# Questions and answers on a nanobody against ADP-ribose pyrophosphatase

## The target and its site

Q: What is the target?

A: It is ADP-ribose pyrophosphatase from a Gammaproteobacteria bacterium, an enzyme that splits ADP-ribose; the chain shown may be one domain of it.

Target sequence: MKYSIIKQAPLYKGFFELSAYELRHDLFAGGECPVITRELLDRKDASGILPYDPERDEVVLIEQFRIGAMRNETGPWLIEVIAGYQEPDENPEQLVMREAIEEADCTVTDLVPMCHYHSSPGSSNEIIHLFLGRTCSEGLGGIHGLAHEGEDIRVHVVSSDTAFKWLDSGRIDSGMAIIALQWFRLNRDKIRHKWLPDGDKNPSTI

Q: What does the binding site offer?

A: A loop and the start of a helix, from Gln86 to Met97, carry acidic Asp89, Glu90 and Glu93 alongside Asn91 and Pro92. Beside them, strands present Leu111, Pro113, His116, Ile127, His129 and Phe131. Asp45 and Lys194 add one negative and one positive charge at the edges. The surface therefore mixes acid, polar groups and greasy patches.

Q: What is the starting binder?

A: It is a nanobody, a single antibody domain that binds mainly through three loops, CDR1, CDR2 and CDR3. Numbers simply count along each chain, not by an antibody scheme.

Starting binder sequence: QVQLVESGGGLVQVGGSLRLSCVVSGSSINYYSLGWYRQAPGKRREMVADILSYGRKYYAGSVKGRFTISRDNAKKTSYLQMNNVKPEDTGVYYCRLLADEFYWGQGTQVTVSS

Predicted starting complex, target first:
Amino acid sequence: MKYSIIKQAPLYKGFFELSAYELRHDLFAGGECPVITRELLDRKDASGILPYDPERDEVVLIEQFRIGAMRNETGPWLIEVIAGYQEPDENPEQLVMREAIEEADCTVTDLVPMCHYHSSPGSSNEIIHLFLGRTCSEGLGGIHGLAHEGEDIRVHVVSSDTAFKWLDSGRIDSGMAIIALQWFRLNRDKIRHKWLPDGDKNPSTI
Amino acid sequence: QVQLVESGGGLVQVGGSLRLSCVVSGSSINYYSLGWYRQAPGKRREMVADILSYGRKYYAGSVKGRFTISRDNAKKTSYLQMNNVKPEDTGVYYCRLLADEFYWGQGTQVTVSS
């Protein structure tokens, strides 16, 4: 299956770039489609992390203002995973380790890859990578960011059960958070077995 | 069963070039990221270059413009072309596959001499 780009023209350049593409592609039944026009939002990839404390059975989530959610009756402050945009000199795991510290003062000691996916391939070229990260959640929480620059983040440290209730009720409705928490629910027992020692008490009385 | 085998390390003069190879067995690499990391004595392992399954590349600032990562999915191989090497490039270079978990090779030594 093949395609060809006939023309690409920018429509808008800002933090994101919107372009119009004239293209043709093969059809499943054979032959090519006519020349069609598609708009593409060209944007950086992103990566996200769900920090997990297996000893306390707690996850670290963040809450912040999201312009894309202004139509929500419940307001545009969404509960999400820690995430950021990719930089050229930083791979996805480096990004999520840095963002965890910057957004939640959260030091991550182990990573587990969850998945990567196209966030909205009908209109955007963004790919998102997700990770689970091991942390100690004691003392985490509170308000982070530079308020005078509009960076304001509330850190939520909650039990896995509370996070699942938020997921099931629809209180969590951000795509990254939904995917990360569904992955975590499916894998939590496996992760706890991997990260928690089996009763190694090392008794002195052997 | 996933195994990564690095080759191509050795001694190289300052300003010279070296090409590292990493062959993956026990898995397809088509949908997974491949990377190169390095570790100098007494330092932490650091990312050098990474190439994602769809071809996007990342480089550490210290090697950008001098090193090039590439992949050949049919040969299950990742390459690191090291040009204009410097003494700080000395270290053990590790290949890494990012699949259902992180898989590492055993490493290959690169030594830059004047």

Q: How is each candidate judged?

A: By computation alone: complexes are modelled, and binding is inferred from how well their interfaces score, with nothing measured. Each candidate changes the incumbent, the best design so far, and replaces it only if predicted to bind better.

## CDR2 against the loop and strands

Q: Tyr59 of the binder, in CDR2, only grazes the target's Pro88 and Asp89. Is Tyr59Asn predicted to reduce the binder's affinity for the target?

A: No, the prediction leaves it about as it is, and the incumbent stays. Asn59 makes only a slight contact with Asp89. Little was at stake here, which probably explains the tolerance.

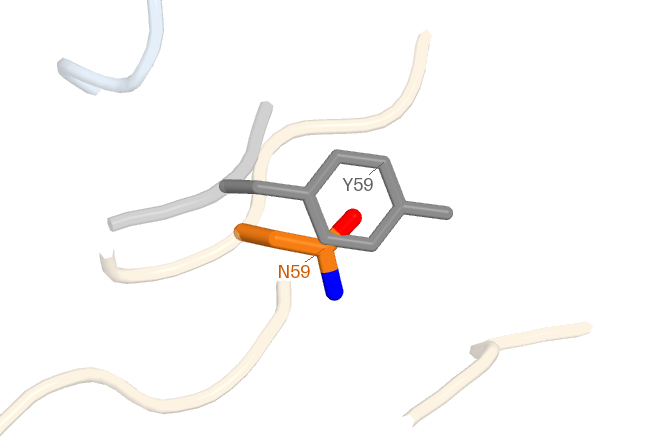
Close-up of Tyr59Asn, with the old side chain gray, the new one orange and blue reserved for target residues, none of which is close enough to be drawn. Dashes in these pictures mark polar contacts in a single prediction; the description keeps to bonds found in a majority of the models.

Q: The next candidate pairs Asp50Arg in CDR2 with Phe102Arg in CDR3. Asp50 hydrogen-bonds to the target's Asn91 and sits near Glu93, which has the same charge; Phe102 rests on Leu111. Does predicted binding survive both changes intact?

A: No, it is expected to weaken, and the incumbent stays. The model does not place either arginine reliably, so no new contacts can be read. Putting a charge where Phe102 met greasy Leu111 may contribute, but the two changes cannot be separated.

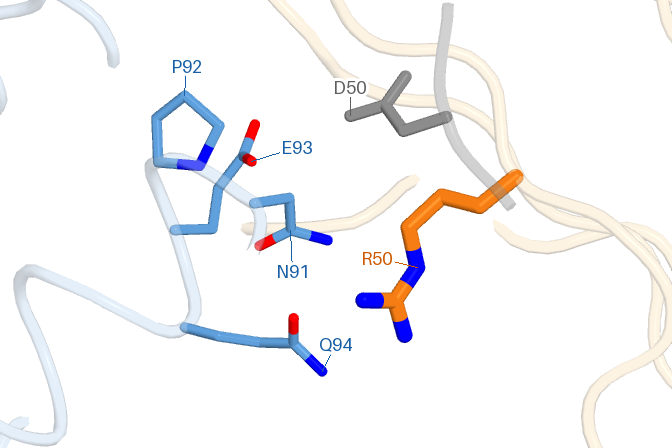
Close-up of Asp50Arg, with the target's Asn91, Pro92, Glu93 and Gln94.

Q: Tyr58, in CDR2, lies against the target's Gln86, Glu90, Asn91 and Pro92. With respect to the target, is the Tyr58Asn variant predicted to bind more tightly than the incumbent?

A: No; predicted binding is weaker, and the incumbent stays. The new side chain has no dependable position in the model. Asparagine is much smaller than tyrosine and has no ring, so it probably covers less of this surface.

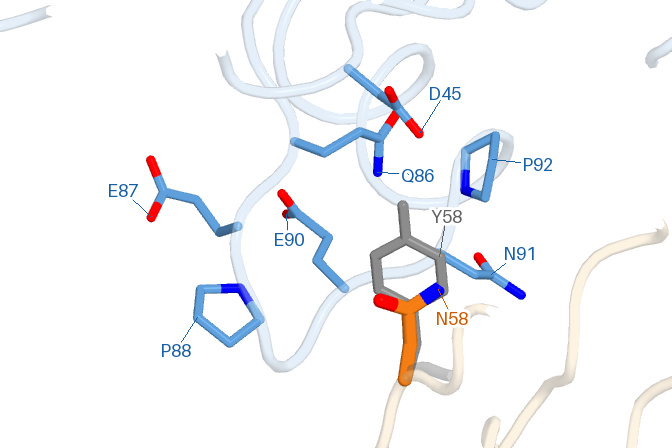
Close-up of Tyr58Asn laid onto the earlier design's pose, with target residues including Gln86, Glu90, Asn91 and Pro92.

Q: Tyr54, also in CDR2, rests on the target's Ile127 and His129. Would Tyr54Trp be expected to tighten or loosen the grip on the target?

A: Loosen it, by prediction, so the incumbent stays. Trp54 is not placed with confidence. Both residues are aromatic, but tryptophan is bulkier and may not fit the space.

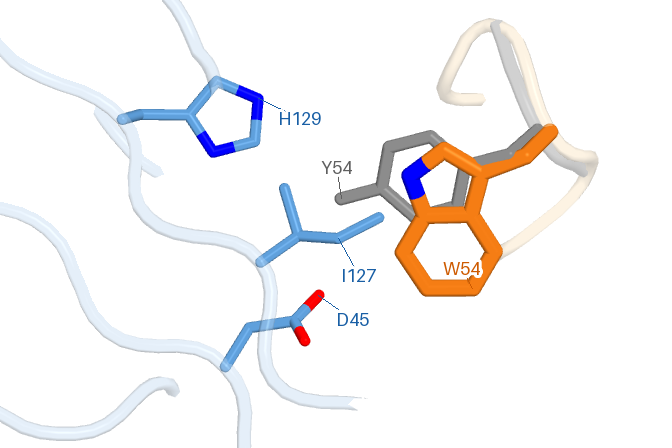
Close-up of Tyr54Trp laid onto the earlier design's pose, with the target's Asp45, Ile127 and His129.

## CDR3 and the charged contacts

Q: Phe102, in CDR3, rests on the target's Leu111. Is Phe102Tyr predicted to reduce the binder's affinity?

A: No, it is predicted to raise it, and this candidate becomes the incumbent. Tyr102 hydrogen-bonds to Glu93 and lies against it. The added hydroxyl, which phenylalanine lacks, is the likely reason.

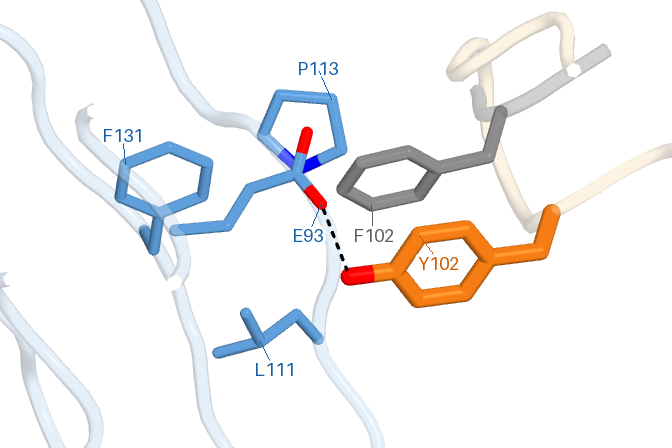
Close-up of Phe102Tyr, with the target's Glu93, Leu111, Pro113 and Phe131.

Q: Two changes come together next: Tyr59Lys in CDR2 and Arg96Gly in CDR3. Tyr59 only skims Asp89, while Arg96 forms a salt bridge with the target's Glu93. Does predicted binding survive intact?

A: No, it is expected to weaken greatly, and the incumbent stays. Neither new residue has a trustworthy position. Glycine has no side chain with which to pair with Glu93, a plausible cause, though Tyr59Lys may also matter.

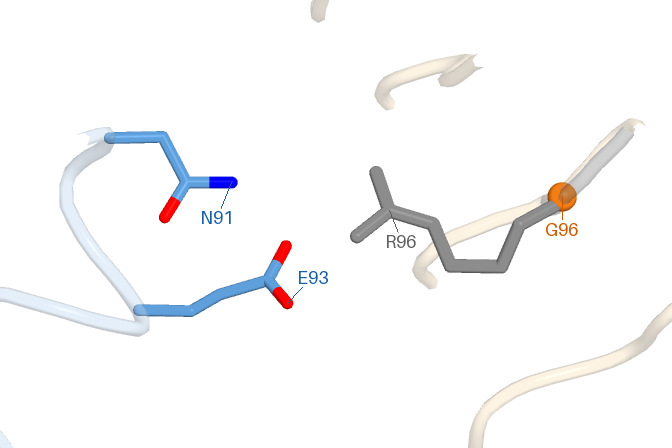
Close-up of Arg96Gly laid onto the earlier design's pose, with the target's Asn91 and Glu93.

Q: Arg56, in CDR2, forms a salt bridge with the target's Asp45. With respect to the target, is the Arg56Tyr variant predicted to bind more tightly than the incumbent?

A: No; predicted binding is far weaker, and the incumbent stays. The model gives no reliable contacts for Tyr56. Tyrosine is uncharged and cannot replace the salt bridge, which probably accounts for much of the loss.

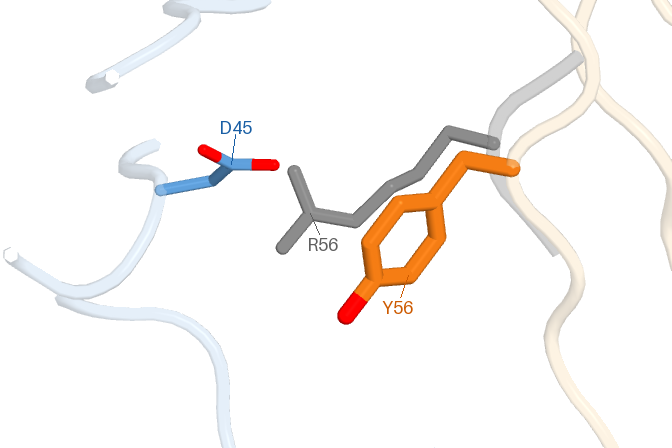
Close-up of Arg56Tyr, with the target's Asp45.

## CDR2 and CDR3 side by side

Q: Now Tyr58Glu in CDR2 joins Glu101Ser in CDR3. Tyr58 covers the target's Gln86, Asn91 and Pro92; Glu101 forms a salt bridge with Lys194. Would the pair be expected to tighten or loosen the grip?

A: Loosen it, by a large predicted margin, so the incumbent stays. Neither replacement settles into a clear position. Glu58 puts a negative charge near an acidic stretch of the target, which may repel it, but the share owed to each change is unknown.

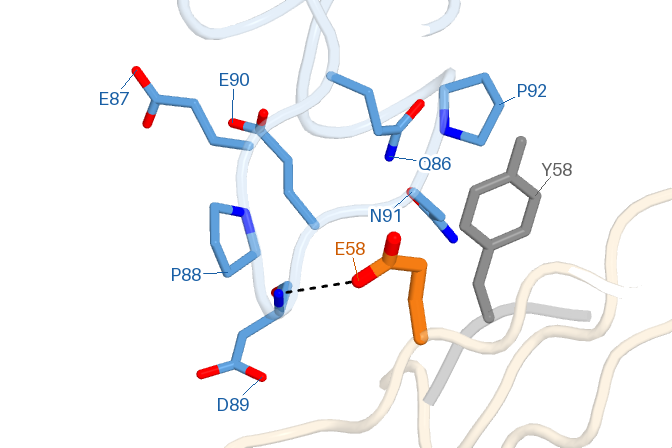
Close-up of Tyr58Glu, with target residues including Gln86, Asp89, Glu90, Asn91 and Pro92.

Q: Leu52, in CDR2, rests on the target's His129. Is Leu52Ile predicted to reduce the binder's affinity?

A: Yes, it is predicted to reduce it, and the incumbent stays. The position of Ile52 is uncertain. The two side chains are equal in size and greasiness, so their different branching is the likeliest cause.

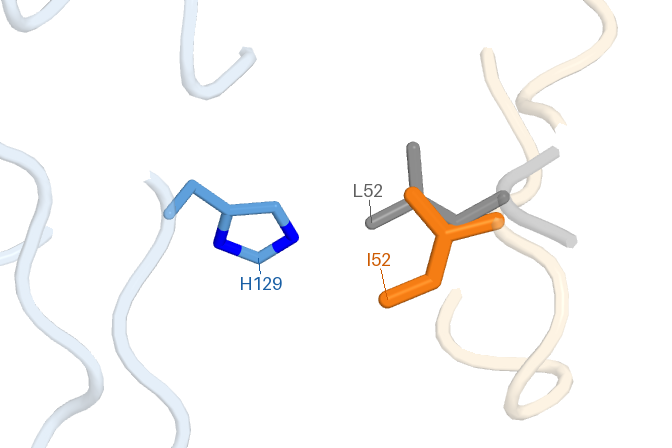
Close-up of Leu52Ile, with the target's His129.

Q: Two CDR2 positions change together: Asp50Tyr and Tyr58Asn. Asp50 hydrogen-bonds to the target's Asn91, and Tyr58 lies over Gln86, Asn91 and Pro92. Does predicted binding survive intact?

A: No, it is expected to weaken greatly, and the incumbent stays. No new contacts can be read with confidence. Tyr58Asn was also unfavorable alone, probably through lost bulk; what Asp50Tyr adds is not isolated.

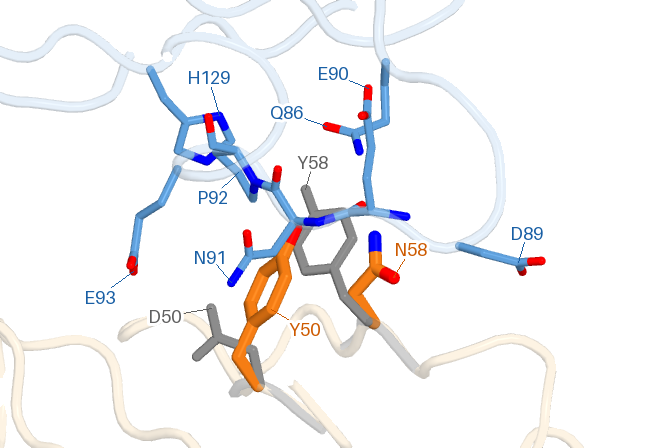
Close-up of Tyr58Asn and Asp50Tyr laid onto the earlier design's pose, with target residues including Gln86, Asn91, Pro92 and Glu93.

Q: Arg56Lys in CDR2 is combined with Arg96Lys in CDR3. The arginines form salt bridges with the target's Asp45 and Glu93 respectively. With respect to the target, is this variant predicted to bind more tightly than the incumbent?

A: Yes, far more tightly by prediction, and it becomes the incumbent. Lys56 still pairs with Asp45, and Lys96 with Glu93. The positive charges are kept, but the contacts do not explain so large a gain, nor which lysine brings it.

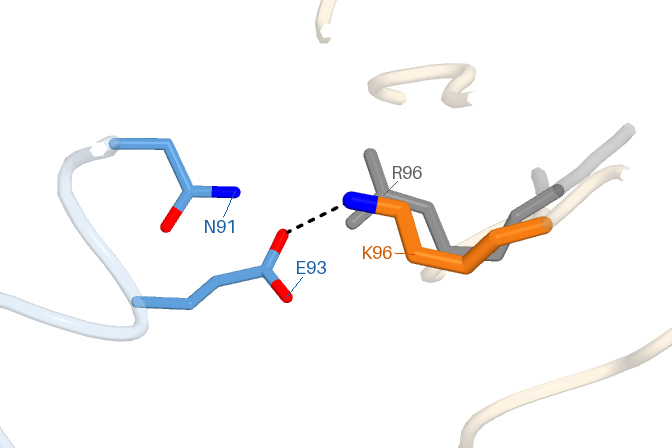
Close-up of Arg96Lys, with the target's Asn91 and Glu93.

Q: Tyr58His in CDR2 comes with Asp100Gln in CDR3. Tyr58 lies on the target's Gln86, Asn91 and Pro92; Asp100 meets Lys194 through a backbone hydrogen bond and a side-chain salt bridge. Would the pair be expected to tighten or loosen the grip?

A: Loosen it, by a large predicted margin, so the incumbent stays. Both new side chains are poorly defined. Glutamine has no charge to offer Lys194, one possible cause, but Tyr58His may be as important.

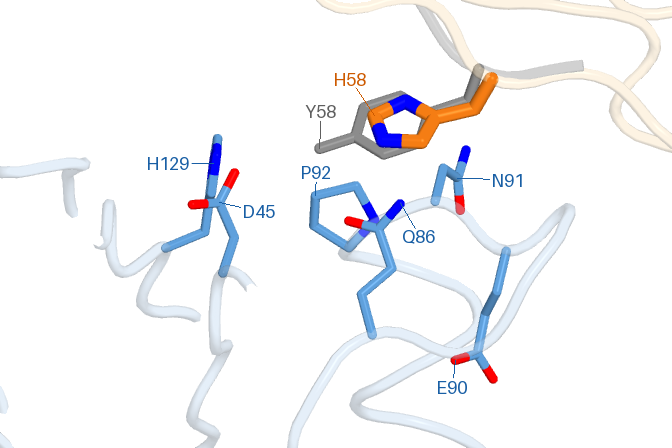
Close-up of Tyr58His, with target residues including Gln86, Glu90, Asn91 and Pro92.

Q: Asp50Leu in CDR2 is paired with Asp100Leu in CDR3. Asp50 hydrogen-bonds to the target's Asn91, and Asp100 holds Lys194 as before. Are the changes together predicted to reduce affinity?

A: Yes, they are predicted to reduce it greatly, and the incumbent stays. The model shows no dependable contacts for either leucine. Leucine can neither hydrogen-bond nor carry charge through its side chain, which likely hurts at one or both positions.

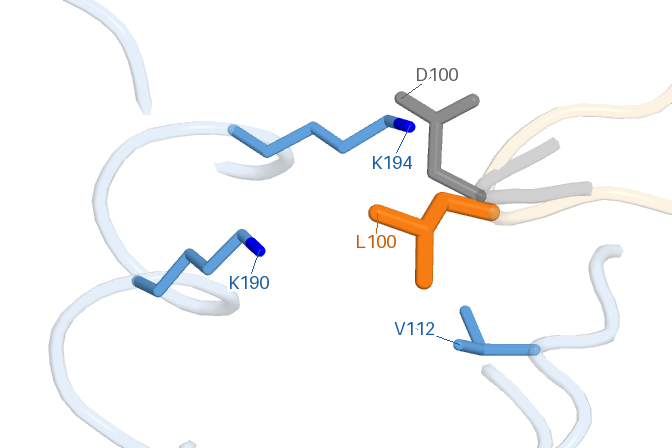
Close-up of Asp100Leu laid onto the earlier design's pose, with the target's Val112, Lys190 and Lys194.

## CDR3 and CDR1 over the strands

Q: Lys56Arg in CDR2 and Tyr102Phe in CDR3 restore two starting residues. Lys56 forms a salt bridge with the target's Asp45; Tyr102 hydrogen-bonds to Glu93 and lies against Glu93 and Leu111. Does predicted binding survive intact?

A: No, it is expected to weaken greatly, and the incumbent stays. Arg56 has only a marginal contact with Asp45, and Phe102 keeps its surface contacts but not the hydrogen bond. The missing hydroxyl is a likely factor, in line with the earlier gain from Phe102Tyr, but the loss cannot be divided between the changes.

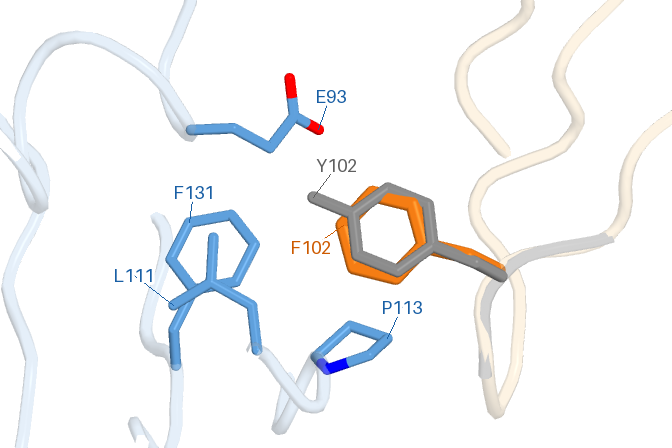
Close-up of Tyr102Phe, the old binder laid onto the new pose, with the target's Glu93, Leu111, Pro113 and Phe131.

Q: Ile29, in CDR1, has no steady contact with the target. With respect to the target, is the Ile29Glu variant predicted to bind more tightly than the incumbent?

A: Yes, it is predicted to bind more tightly, and it becomes the incumbent. Glu29 has no steady contact either. Instead, the binder's Tyr32 now lies against Pro113 and Phe131 and hydrogen-bonds to His129, while Leu52 loses its contact with His129 and Asp100 its salt bridge with Lys194. Any benefit is probably indirect, and the contacts do not establish how it arises.

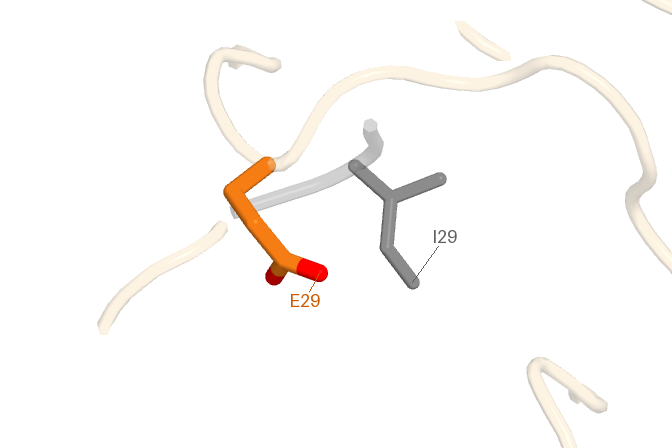
Close-up of Ile29Glu, with no target residue close enough to be drawn.

## CDR2 over the acidic stretch

Q: Tyr58 still covers the target's Gln86, Asn91 and Pro92. Would Tyr58Ile be expected to tighten or loosen the grip?

A: Loosen it, by prediction, so the incumbent stays. Ile58 rests on Glu90 and Asn91, but the binder's Ser33 loses its hydrogen bond to Glu93. Isoleucine is greasy but has no aromatic ring, and probably covers this patch less well.

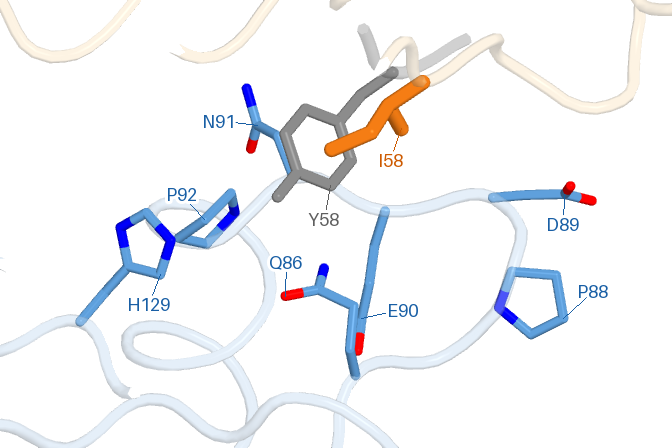
Close-up of Tyr58Ile, with target residues including Gln86, Glu90, Asn91 and Pro92.

Q: At the same position, is Tyr58Ser predicted to reduce the binder's affinity?

A: Yes, it is predicted to reduce it greatly, and the incumbent stays. Ser58 makes only faint contact with Gln86, Glu90 and Asn91. New salt bridges, Lys56 to Asp45 and Glu101 to Lys194, do not rescue the prediction. Serine is probably too small to fill tyrosine's place.

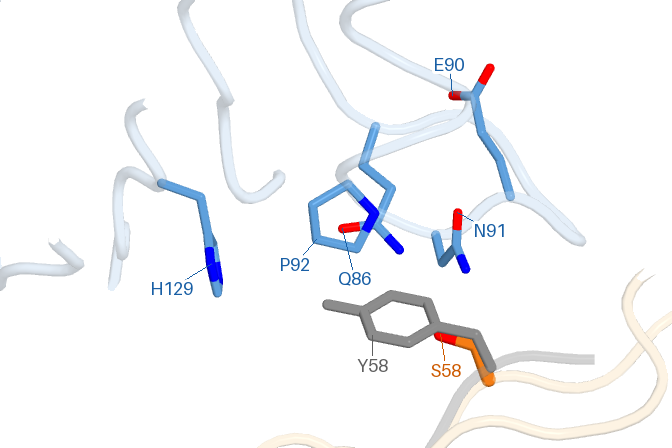
Close-up of Tyr58Ser, with the target's Gln86, Glu90, Asn91, Pro92 and His129.

Q: Asp50 hydrogen-bonds to the target's Asn91 while sitting near like-charged Glu93. Does predicted binding survive Asp50Glu intact?

A: No, it is expected to weaken, and the incumbent stays. Glu50 touches Asn91 without the hydrogen bond and remains near Glu93. Ser33 also loses its hydrogen bond to Glu93. The charge is unchanged, so the longer side chain is the likely problem.

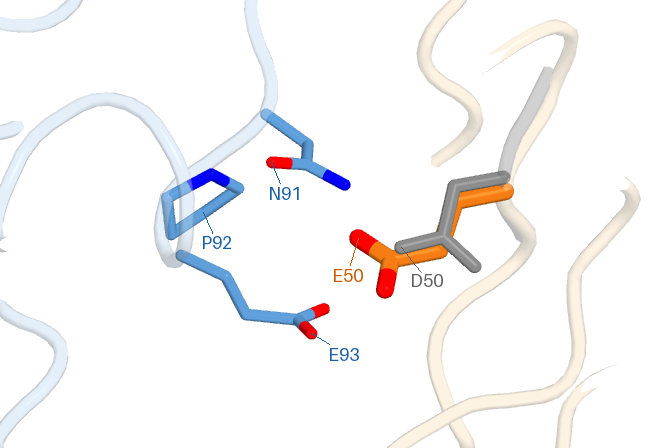
Close-up of Asp50Glu, with the target's Asn91, Pro92 and Glu93.

## The design that stands

Q: Which design is predicted best overall?

A: The one carrying Ile29Glu, Arg56Lys, Arg96Lys and Phe102Tyr, predicted to bind far better than the start.

Final binder sequence: QVQLVESGGGLVQVGGSLRLSCVVSGSSENYYSLGWYRQAPGKRREMVADILSYGKKYYAGSVKGRFTISRDNAKKTSYLQMNNVKPEDTGVYYCKLLADEYYWGQGTQVTVSS

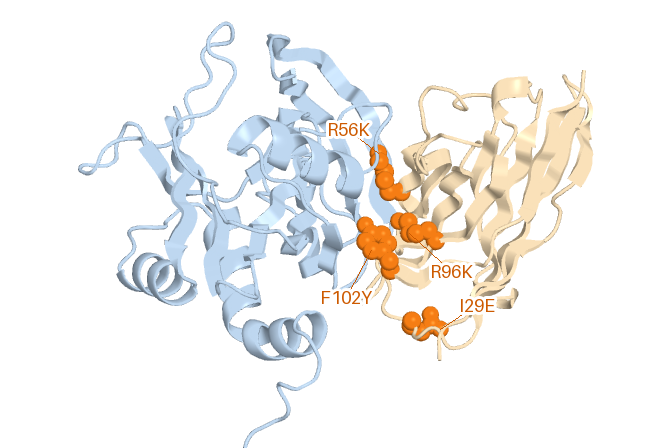
The whole final complex, with the target pale blue, the binder pale orange and the side chains that differ from the start shown as orange spheres.

## What this target wants from a binder

Q: Which positions carry the interface, and what does each need?

A: The predictions favor tyrosine at 58, over Gln86, Asn91 and Pro92: asparagine, isoleucine and serine each lose on their own. They favor tyrosine at 54 over tryptophan, leucine at 52 over isoleucine, and aspartate at 50 over glutamate. At 102, tyrosine is favored over phenylalanine, probably for its hydrogen bond to Glu93.

Positive charge suits 56 and 96, facing Asp45 and Glu93. Lysine at both is favored over arginine at both, though neither lysine is tested alone. Glutamate at 29 helps without a steady contact of its own.

Q: What is best avoided?

A: The predictions disfavor giving up the charge at 56, and probably at 96, where glycine was tried only alongside another change. Small or non-aromatic residues at 58 are also disfavored. Keeping aspartate at 100 looks prudent, but its replacements were always paired with other changes. Position 59 tolerates asparagine, so it seems to offer more freedom.